User: The target is a DUF3077 domain-containing protein from Pseudomonas, and the binder is a 63-residue minibinder. What does the binding site look like?
Target sequence: MSAQQVPVAAGHTGLGNHDLAVGMLEGYIKSMSDPDCSAVAVRSSANTALMIFRALSIISATEDADYTERLNHAYELRKGRAA
Starting binder sequence: MSEEKELVEELVELAKEYGEEAAEIVKEAFEAVLNEEEYYKYFPKGRRKGFIKRFIKILKSKK

Computed backbone of the complex, before any changes:
């Protein structure tokens, strides 16, 4: 029996769900620095996205932790500077 | 049935292809989004449909 015919390499083409999810999360981090965007709304949207992408294994646990830290940092900078 | 509820149902069906336990997490997350009291607390006015549609697009993308 040869290895399963679907060679693992054949699935690496174009933008997939991981790349789109990362783009969405990066957009939320950028929006956190935008004074015209609600920090609370951005944080809520981003946390929902992280939970879903992690549950679906679209992002890794490491990516989830890294994005969580980056979002928290951006949120705190926003709040500290606005004081 | 509202358009948001139909979109959430579509999203949950897509999520089942990733796994039934994961689909339940998605369902619970968006039931909170559909809750009117929490909608305005966590999400800007008028953005609920677009937020759900972004996830639908992502889940339809190839892995």
């Amino acid at each position: 029996m040869s290895a399963q015919q679907v060679p693992v390499a054949a699935g690496h083409t174009g933008l997939g769900n991981h790349d789109l999810a990362v783009g969405m999360l990066e957009g939320y981090i950028k929006s956190m620095s935008d004074p015209d965007c609600s920090a609370v709304a951005v944080r809520s949207s981003a946390n929902t996205a992280l939970m879903i992408f992690r549950a679906l294994s679209i992002i890794s646990a490491t990516e989830d932790a890294d994005y969580t830290e980056r979002l928290n940092h951006a949120y705190e900078l926003r709040k500290g500077r606005a004081a | 049935m509202s358009e948001e509820k139909e979109l959430v149902e579509e999203l949950v069906e897509l999520a089942k292809e990733y796994g039934e336990e994961a689909a339940e997490i998605v369902k619970e997350a968006f039931e909170a989004v559909l809750n009117e009291e929490e909608y305005y607390k966590y999400f800007p006015k008028g953005r609920r449909k677009g937020f759900i549609k972004r996830f639908i697009k992502i889940l339809k993308s190839k892995k």

Expert: It is mostly helical and largely greasy. The target's Leu20, Met24, Ile52, Phe53 and Leu56 offer hydrophobic surface, while its Asn17, Ser44, Ser45 and Thr48 add polar spots. The binder meets it with Tyr18 on helix 1, Ala22, Ile25, Val26 and Phe30 on helix 2, and Phe51, Arg54, Phe55, Ile58 and Leu59 on helix 3. Its loop residues 42 to 44 reach the target's Ala41, Ser44 and Ser45, and its tail, Ser61 and Lys62, meets Gly16 and Asn17. Every structure and every binding effect discussed here is calculated, not measured. Each step alters the parent sequence, meaning the best design so far.

User: The first step is Tyr18Arg + Val26Lys + Ser61Tyr + Lys62Gln. Does it make this binder a better binder?

Expert: No, a far worse one is predicted, so the parent sequence stands. Tyr18 hydrogen-bonds to the target's Asn17 and touches Leu56 and Ile58, and Val26 lies against Ile52 and Leu56. With the swaps, the model can't place the binder reliably, so no new contacts can be read. Positive charge at 18 and 26, facing greasy target residues, is a likely problem, but the four swaps can't be separated.

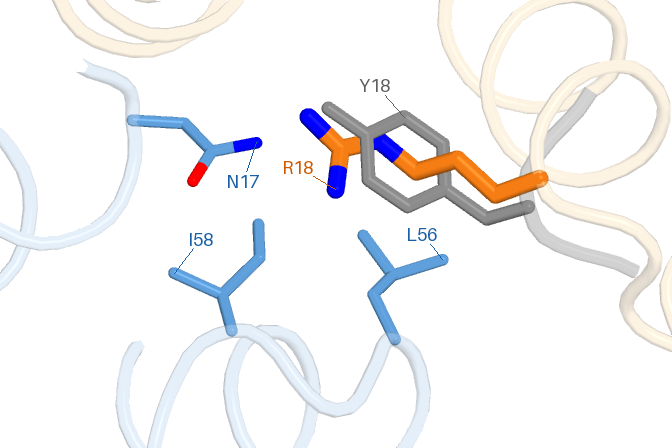
Tyr18Arg laid onto the parent's pose: old side chain gray, new one orange, target residues Asn17, Leu56 and Ile58 blue. Only one of the repeated predictions is pictured each time, with dashes for its possible hydrogen bonds; the text follows the consensus of the predictions, so the two can differ.

User: Next, Tyr42Arg + Lys62Ser. Is the effect on affinity positive, negative, or null?

Expert: Null, by prediction, and the parent sequence is kept. Tyr42, in the loop, rests on the target's Ser44; Arg42 finds no lasting partner. In the tail, Ser62 keeps the hydrogen bond that Lys62 makes to Asn17. That bond runs backbone to backbone, which probably explains why this change of side chain is tolerated.

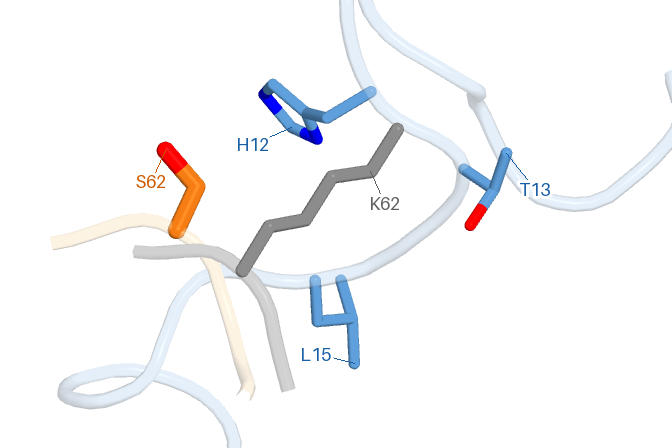
Lys62Ser in the binder's tail, near target residues His12, Thr13 and Leu15.

User: Is the Ala22Trp + Phe55Met + Lys62Tyr variant a weaker or stronger partner for the target?

Expert: Much weaker, the model suggests, and none of it is carried forward. Ala22 is a small helix 2 residue against the target's Leu56, and Phe55 sits on helix 3 among Met24, Ala49, Ile52 and Phe53. The new complex has no trustworthy arrangement. Trp is far bulkier than Ala, so crowding at 22 is one possible cause, though the losses at 55 and 62 are mixed in with it.

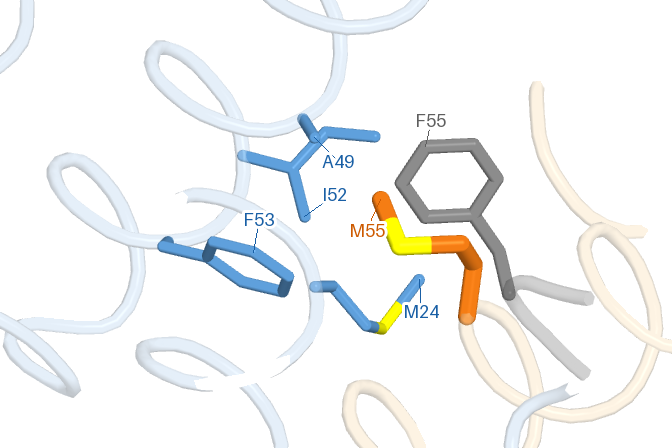
Phe55Met on helix 3, with target residues Met24, Ala49, Ile52 and Phe53.

User: Does Arg54Phe + Ser61Arg make it a better binder?

Expert: No, a far worse one is expected; the parent sequence remains. Arg54 lies along the target's Met24, and Ser61 is a small tail residue beside Gly16 and Asn17. Neither replacement can be placed with confidence. The contacts don't say which swap does the harm.

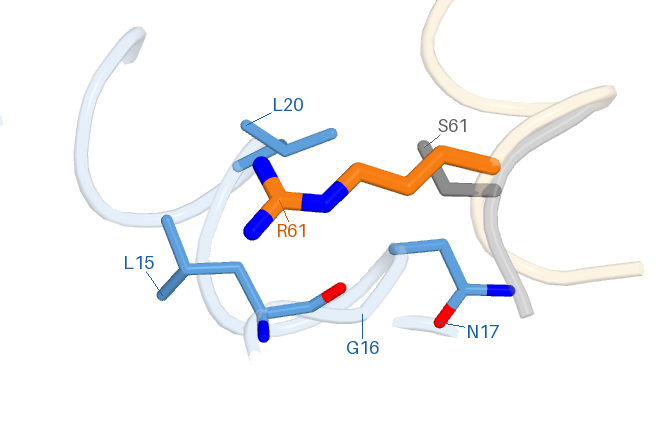
Ser61Arg laid onto the parent's pose, near target residues Leu15, Gly16, Asn17 and Leu20.

User: And Tyr18Phe + Phe55Val: positive, negative, or null for affinity?

Expert: Strongly negative, as predicted, so both are dropped. Phe18 is still aromatic but lacks the hydroxyl, so it can't repeat Tyr18's hydrogen bond to the target's Asn17. Val55 is much smaller than the Phe that reaches Met24, Ala49, Ile52 and Phe53. Either loss could contribute, and the model settles on no dependable pose that would tell them apart.

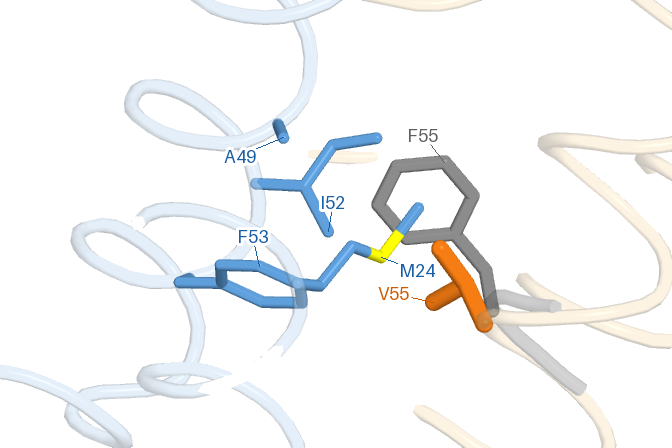
Phe55Val on helix 3, facing target residues Met24, Ala49, Ile52 and Phe53.

User: Arg54Glu + Phe55Val + Ile58Ala is next. Weaker or stronger partner?

Expert: Much weaker, by the model's estimate, and the parent sequence is unchanged. All three positions are on helix 3. Arg54 touches the target's Met24, Phe55 fills the area around Ile52 and Phe53, and Ile58 meets Asn17, Leu20 and Phe53. Val and Ala both remove hydrophobic bulk, which probably costs contact, while Glu54 also reverses a charge. The binding pose becomes uncertain.

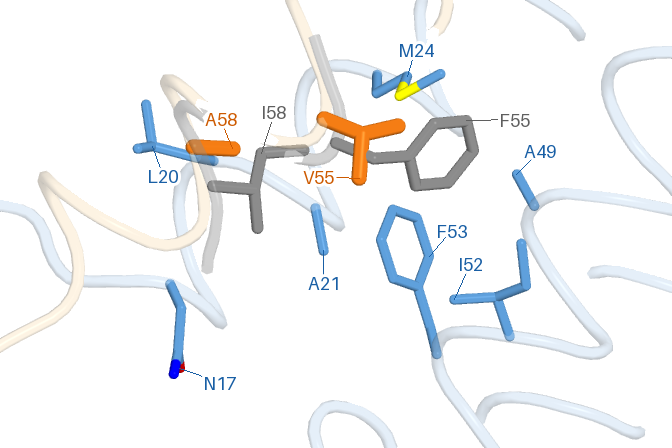
Phe55Val and Ile58Ala laid onto the parent's pose, with target residues Asn17, Leu20, Met24, Ile52 and Phe53 among those shown.

User: Does Arg54Lys + Ile58Phe + Lys62Met give a better binder?

Expert: No, the prediction is a far worse one, and the parent sequence holds. Lys54 keeps the positive charge beside the target's Met24. Phe58 stays hydrophobic but is larger than the Ile that meets Asn17, Leu20 and Phe53, so a poor fit there is plausible. With no reliable placement for the complex, that remains a guess.

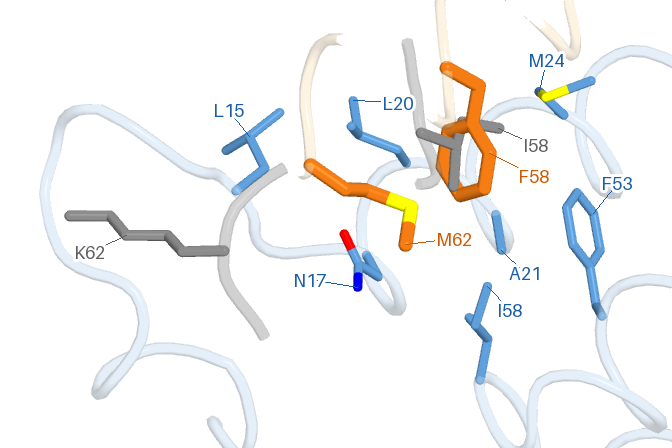
Ile58Phe and Lys62Met, with target residues Asn17, Leu20, Met24 and Phe53 among those shown.

User: What about Tyr18Met + Val26Trp + Tyr42Thr + Arg54Val? Is its effect on affinity positive, negative, or null?

Expert: Negative, according to the prediction, and the swaps are not kept. This time the contacts are readable. Trp26 gains ground, touching the target's Met51 and Ala55 as well as Ile52 and Leu56. Thr42 moves to Cys37 and the backbone of Ser38, and Val54 still meets Met24. Met18, however, keeps only Leu56, losing the hydrogen bond to Asn17 and the contact with Ile58. The whole pose shifts, and Ala22 and Ile25 lose their contacts, so extra contact from a large Trp doesn't appear to pay for the rest.

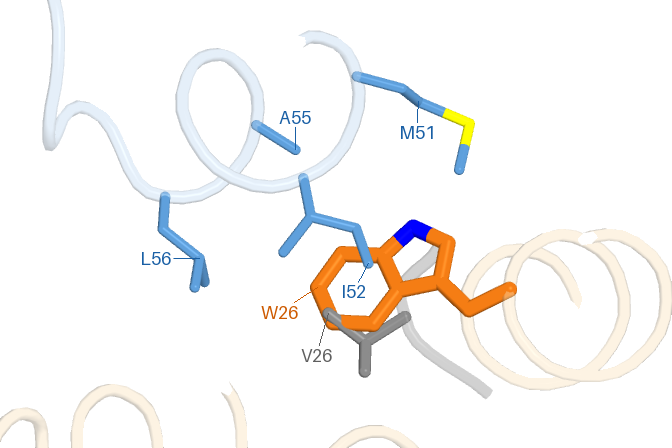
Val26Trp on helix 2, against target residues Met51, Ile52, Ala55 and Leu56.

User: Is the Lys41Tyr + Phe43Asn + Arg54Gln + Leu59Gln variant a weaker or stronger partner?

Expert: Far weaker, it is predicted, and the parent sequence stays. Lys41 only grazes the target's Val40, but Phe43 rests on Ser45 and Leu59 on Leu56. Asn43 and Gln59 put polar groups where hydrophobic ones were, a likely cost, at least at 59 beside a greasy Leu. The model finds no convincing pose to confirm it.

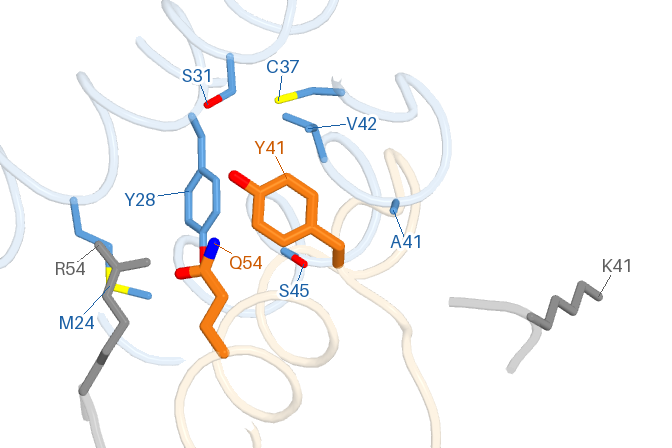
Lys41Tyr and Arg54Gln laid onto the parent's pose, with target residues Met24, Tyr28, Ala41 and Ser45 among those shown.

User: Does Phe30Tyr + Lys63Glu make this a better binder?

Expert: No, a much worse one in the prediction, so neither swap is carried forward. Phe30, on helix 2, sits against the target's Ile52; Lys63, at the tail's end, is only loosely near Asn17. Tyr30 adds a polar hydroxyl in a greasy spot and Glu63 reverses a charge. The pose is lost, and the contacts don't show which matters.

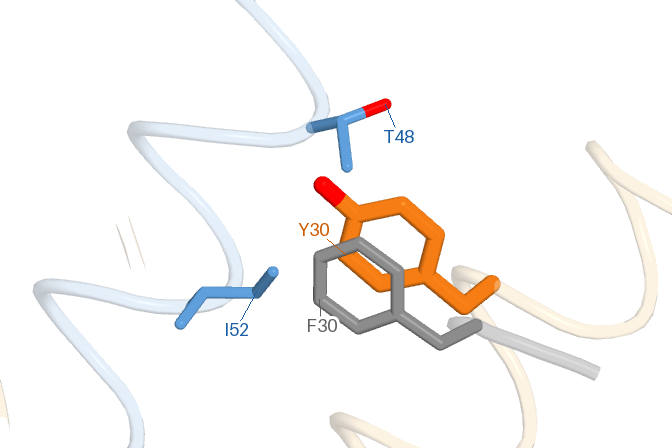
Phe30Tyr on helix 2, near target residues Thr48 and Ile52.

User: Leu59Phe + Lys62Asn: positive, negative, or null?

Expert: Markedly negative, the model predicts, leaving the parent sequence in place. Leu59 touches the target's Leu56 near the end of helix 3. Phe59 is also hydrophobic but bulkier, so size may be the difficulty. Asn62 changes the residue whose backbone bonds to Asn17. No dependable pose emerges, and blame can't be assigned.

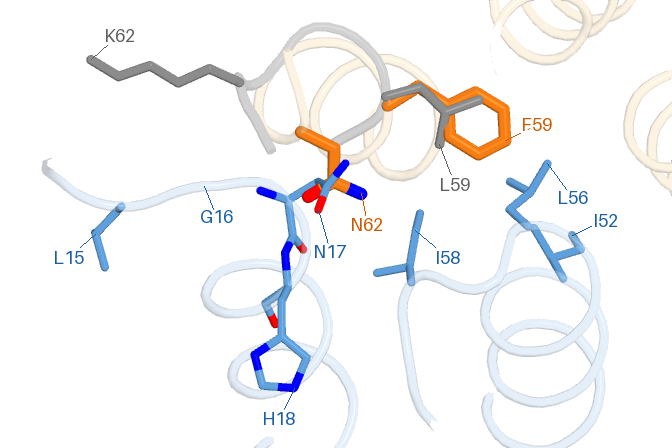
Leu59Phe and Lys62Asn laid onto the parent's pose, with target residues Gly16, Asn17, Leu56 and Ile58 among those shown.

User: Then Tyr42Asn + Phe43Tyr. Weaker or stronger partner?

Expert: Stronger, by prediction, and both swaps join the parent sequence. Asn42 leaves the target's Ser44 for Ser38. Tyr43 now lies on Ala41 and hydrogen-bonds to Ser45, where Phe43 could only make contact. The added hydroxyl beside a polar Ser probably helps, though the two swaps come as a pair.

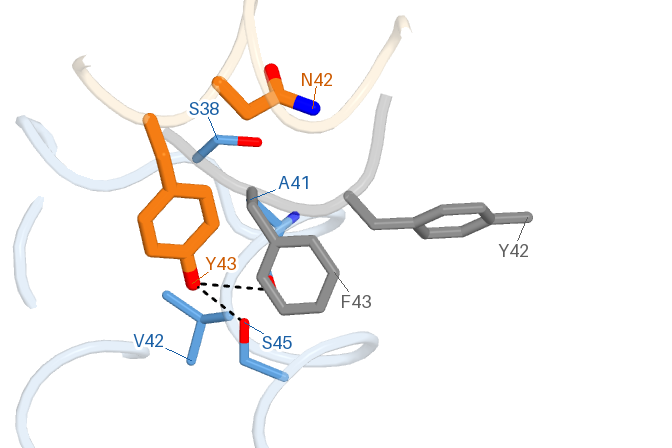
Tyr42Asn and Phe43Tyr, the old binder laid onto the new pose, with target residues Ser38, Ala41, Val42 and Ser45.

User: On that new parent, does Arg54Ser + Phe55Leu + Lys62Gly + Lys63Gln make a better binder?

Expert: No, a worse one is expected, and the swaps are dropped. Ser54 is short and hardly reaches the target's Met24. Leu55 keeps Met24 and Phe53 but gives up Ala49 and Ile52. In the tail, Gly62 stays loosely near Asn17 and Gln63 has no steady partner. Phe51 picks up Ala49, yet the overall loss of reach seems to outweigh that.

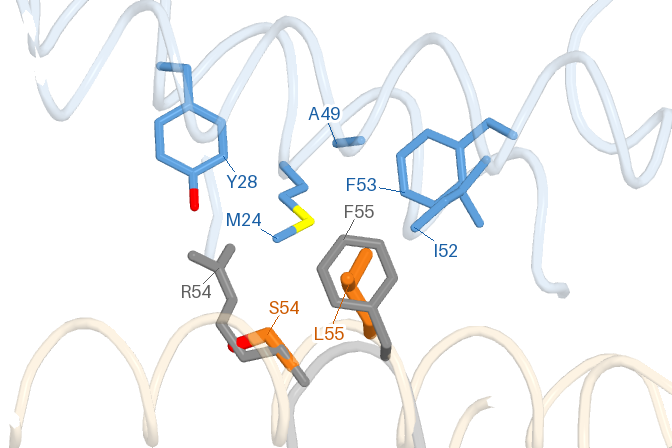
Arg54Ser and Phe55Leu on helix 3, with target residues Met24, Tyr28, Ala49, Ile52 and Phe53.

User: Phe30Asp + Asn42Gln + Phe55Val + Lys63Ile next. What is the effect on affinity?

Expert: Negative, in the model's view, so the parent sequence stands. Asp30 trades the target's Ile52 for Tyr28 and Ser45, with hydrogen bonds to both. Val55 is left with only a faint touch on Ile52, and neither Gln42 nor Ile63 holds a steady contact. The binder adopts a different pose. New polar bonds apparently don't make up for the lost hydrophobic contact.

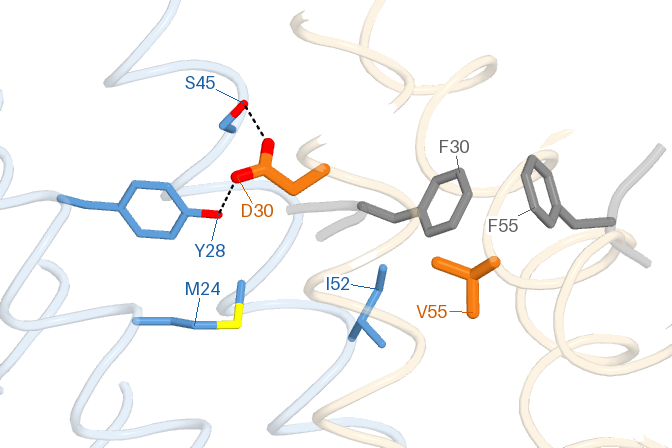
Phe30Asp and Phe55Val, the old binder laid onto the new pose, with target residues Met24, Tyr28, Ser45 and Ile52.

User: Is the Ala15Glu + Asn42Glu + Phe51Met + Phe55Trp variant weaker or stronger?

Expert: Much weaker, it is predicted, and nothing is kept. Phe51 spans the target's Met24, Ser45 and Thr48, next to Phe55's patch, so two neighboring aromatics change at once. Ala15 and Asn42, near Leu56 and Ser38, both become negatively charged. The pose can't be trusted, and the cause stays open.

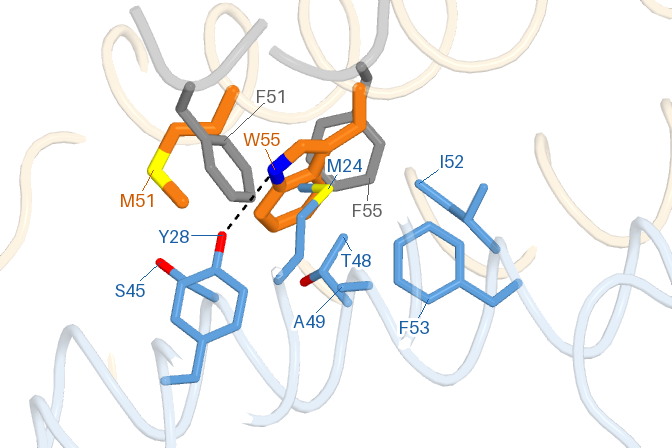
Phe51Met and Phe55Trp on helix 3, with target residues Met24, Ser45, Thr48, Ile52 and Phe53 among those shown.

User: Does Ala22Lys + Phe30Leu + Ser61Glu make it a better binder?

Expert: Yes, it does in the prediction, and all three swaps enter the parent sequence. Lys22 lies lightly along the target's Ala55, Leu56 and Ser57. Leu30 stays hydrophobic and keeps Ile52. Glu61 exchanges Gly16 for Leu20 while holding Asn17. Nearby, Val33 gains Ser44 and Thr48, and Glu36 gains a hydrogen bond to Ser44, against the loss of Tyr18's contact with Ile58. Those helix 2 gains may matter most, but no single swap can be credited.

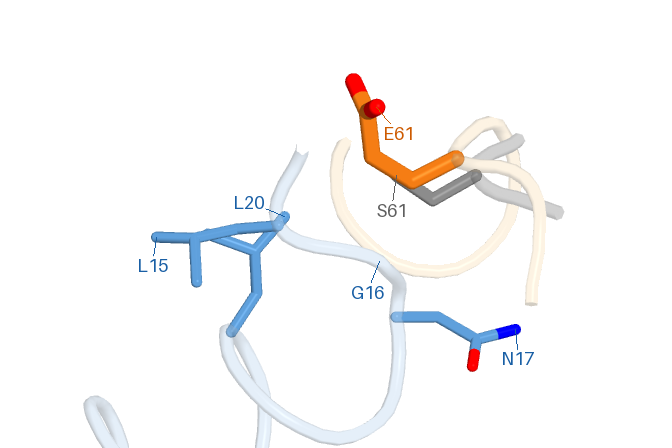
Ser61Glu in the binder's tail, near target residues Leu15, Gly16, Asn17 and Leu20.

User: From there, Val33Phe + Tyr43Leu + Phe55Leu + Glu61Ala. Positive, negative, or null?

Expert: Positive, as predicted, and the four swaps are carried forward. Phe33 adds the target's Ser45 to Ser44 and Thr48, as its larger side chain might allow. Leu43 keeps Ala41. Leu55 again holds Met24 and Phe53 without Ala49 and Ile52, but Phe51 takes up Ala49. Ala61 sits on Gly16 and Asn17, and Tyr18 regains Ile58. Phe55Leu also appeared in a losing group, so its own effect is unclear.

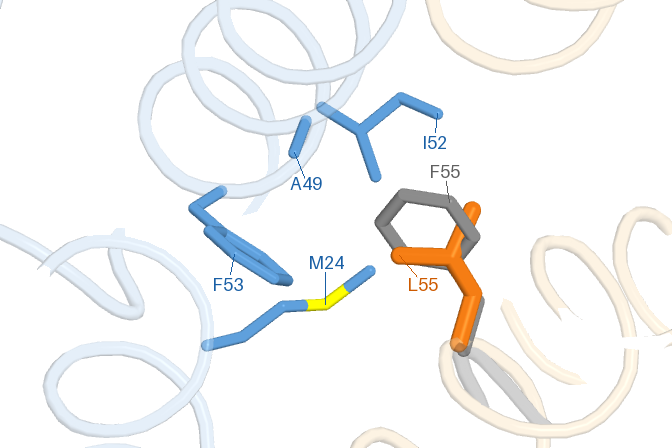
Phe55Leu on helix 3, with target residues Met24, Ala49, Ile52 and Phe53.

User: And Asn42Val + Leu43Gln + Leu55Arg + Lys62Glu: weaker or stronger partner?

Expert: Far weaker, the prediction says, so the parent sequence is unchanged. Yet many contacts survive. Arg55 touches the target's Met24, Ala49 and Phe53 and hydrogen-bonds to Tyr28, Gln43 stays on Ala41, and Glu62 keeps the backbone bond to Asn17. Val42 loses its hold, Tyr18 loses Ile58, and Phe51 loses Met24 and Tyr28. A charged Arg among greasy residues is a plausible cost, but the contacts alone don't account for so large a drop.

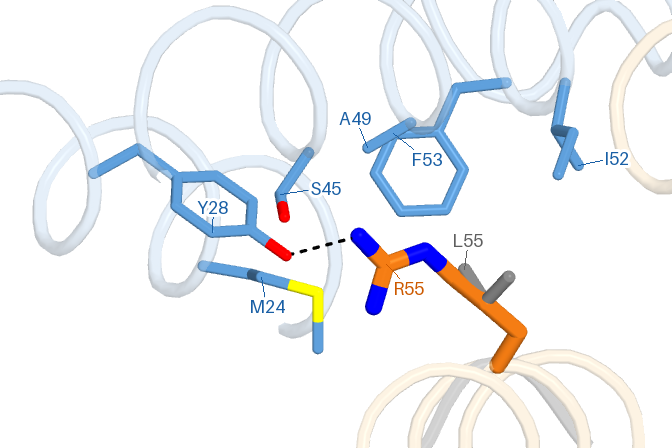
Leu55Arg on helix 3, with target residues Met24, Tyr28, Ala49 and Phe53 among those shown.

User: Which sequence is best overall?

Expert: The parent sequence from the step that brought in Phe33, Leu43, Leu55 and Ala61. It also carries Lys22, Leu30 and Asn42, and it is predicted to bind far more strongly than the start.
Final binder sequence: MSEEKELVEELVELAKEYGEEKAEIVKEALEAFLNEEEYYKNLPKGRRKGFIKRLIKILKAKK

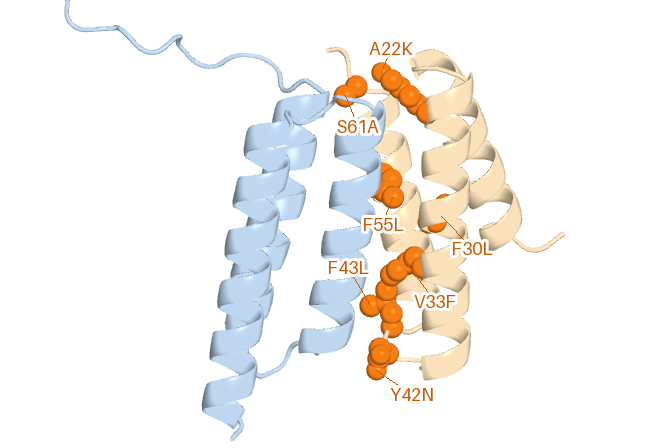
The whole final complex, target pale blue and binder pale orange, with the side chains that differ from the start as orange spheres.

User: What does this target want from a binder?

Expert: The predictions favor a hydrophobic core on helices 2 and 3. Val26, Ile58 and Leu59 face the target's Ile52, Leu56, Leu20 and Phe53, and every replacement tried there, larger, smaller or polar, sits in a losing group. Position 55 wants a hydrophobic side chain: Phe and Leu both serve, while Val, Met, Trp and Arg appear only in losing groups. Phe51 belongs to the same core, though only Met was tried in its place.

Further along helix 2, Leu30 and Phe33 suit the surface near Ile52 and Thr48; Asp or Tyr at 30 is better avoided. Position 22 accepts Lys, but Trp looks risky.

At the edges, Tyr18 offers both an aromatic ring and a hydrogen bond to Asn17, and Arg, Phe and Met all accompany losses. Arg54 also looks worth keeping. Position 43 favors Tyr or Leu over Asn or Gln, and Asn suits 42. Position 61 accepts Ala or Glu, while Tyr and Arg fall in losing groups. At 62 the backbone makes the bond, so the side chain may matter less.

Every step combined several swaps, so these are leanings, not proven rules for single residues.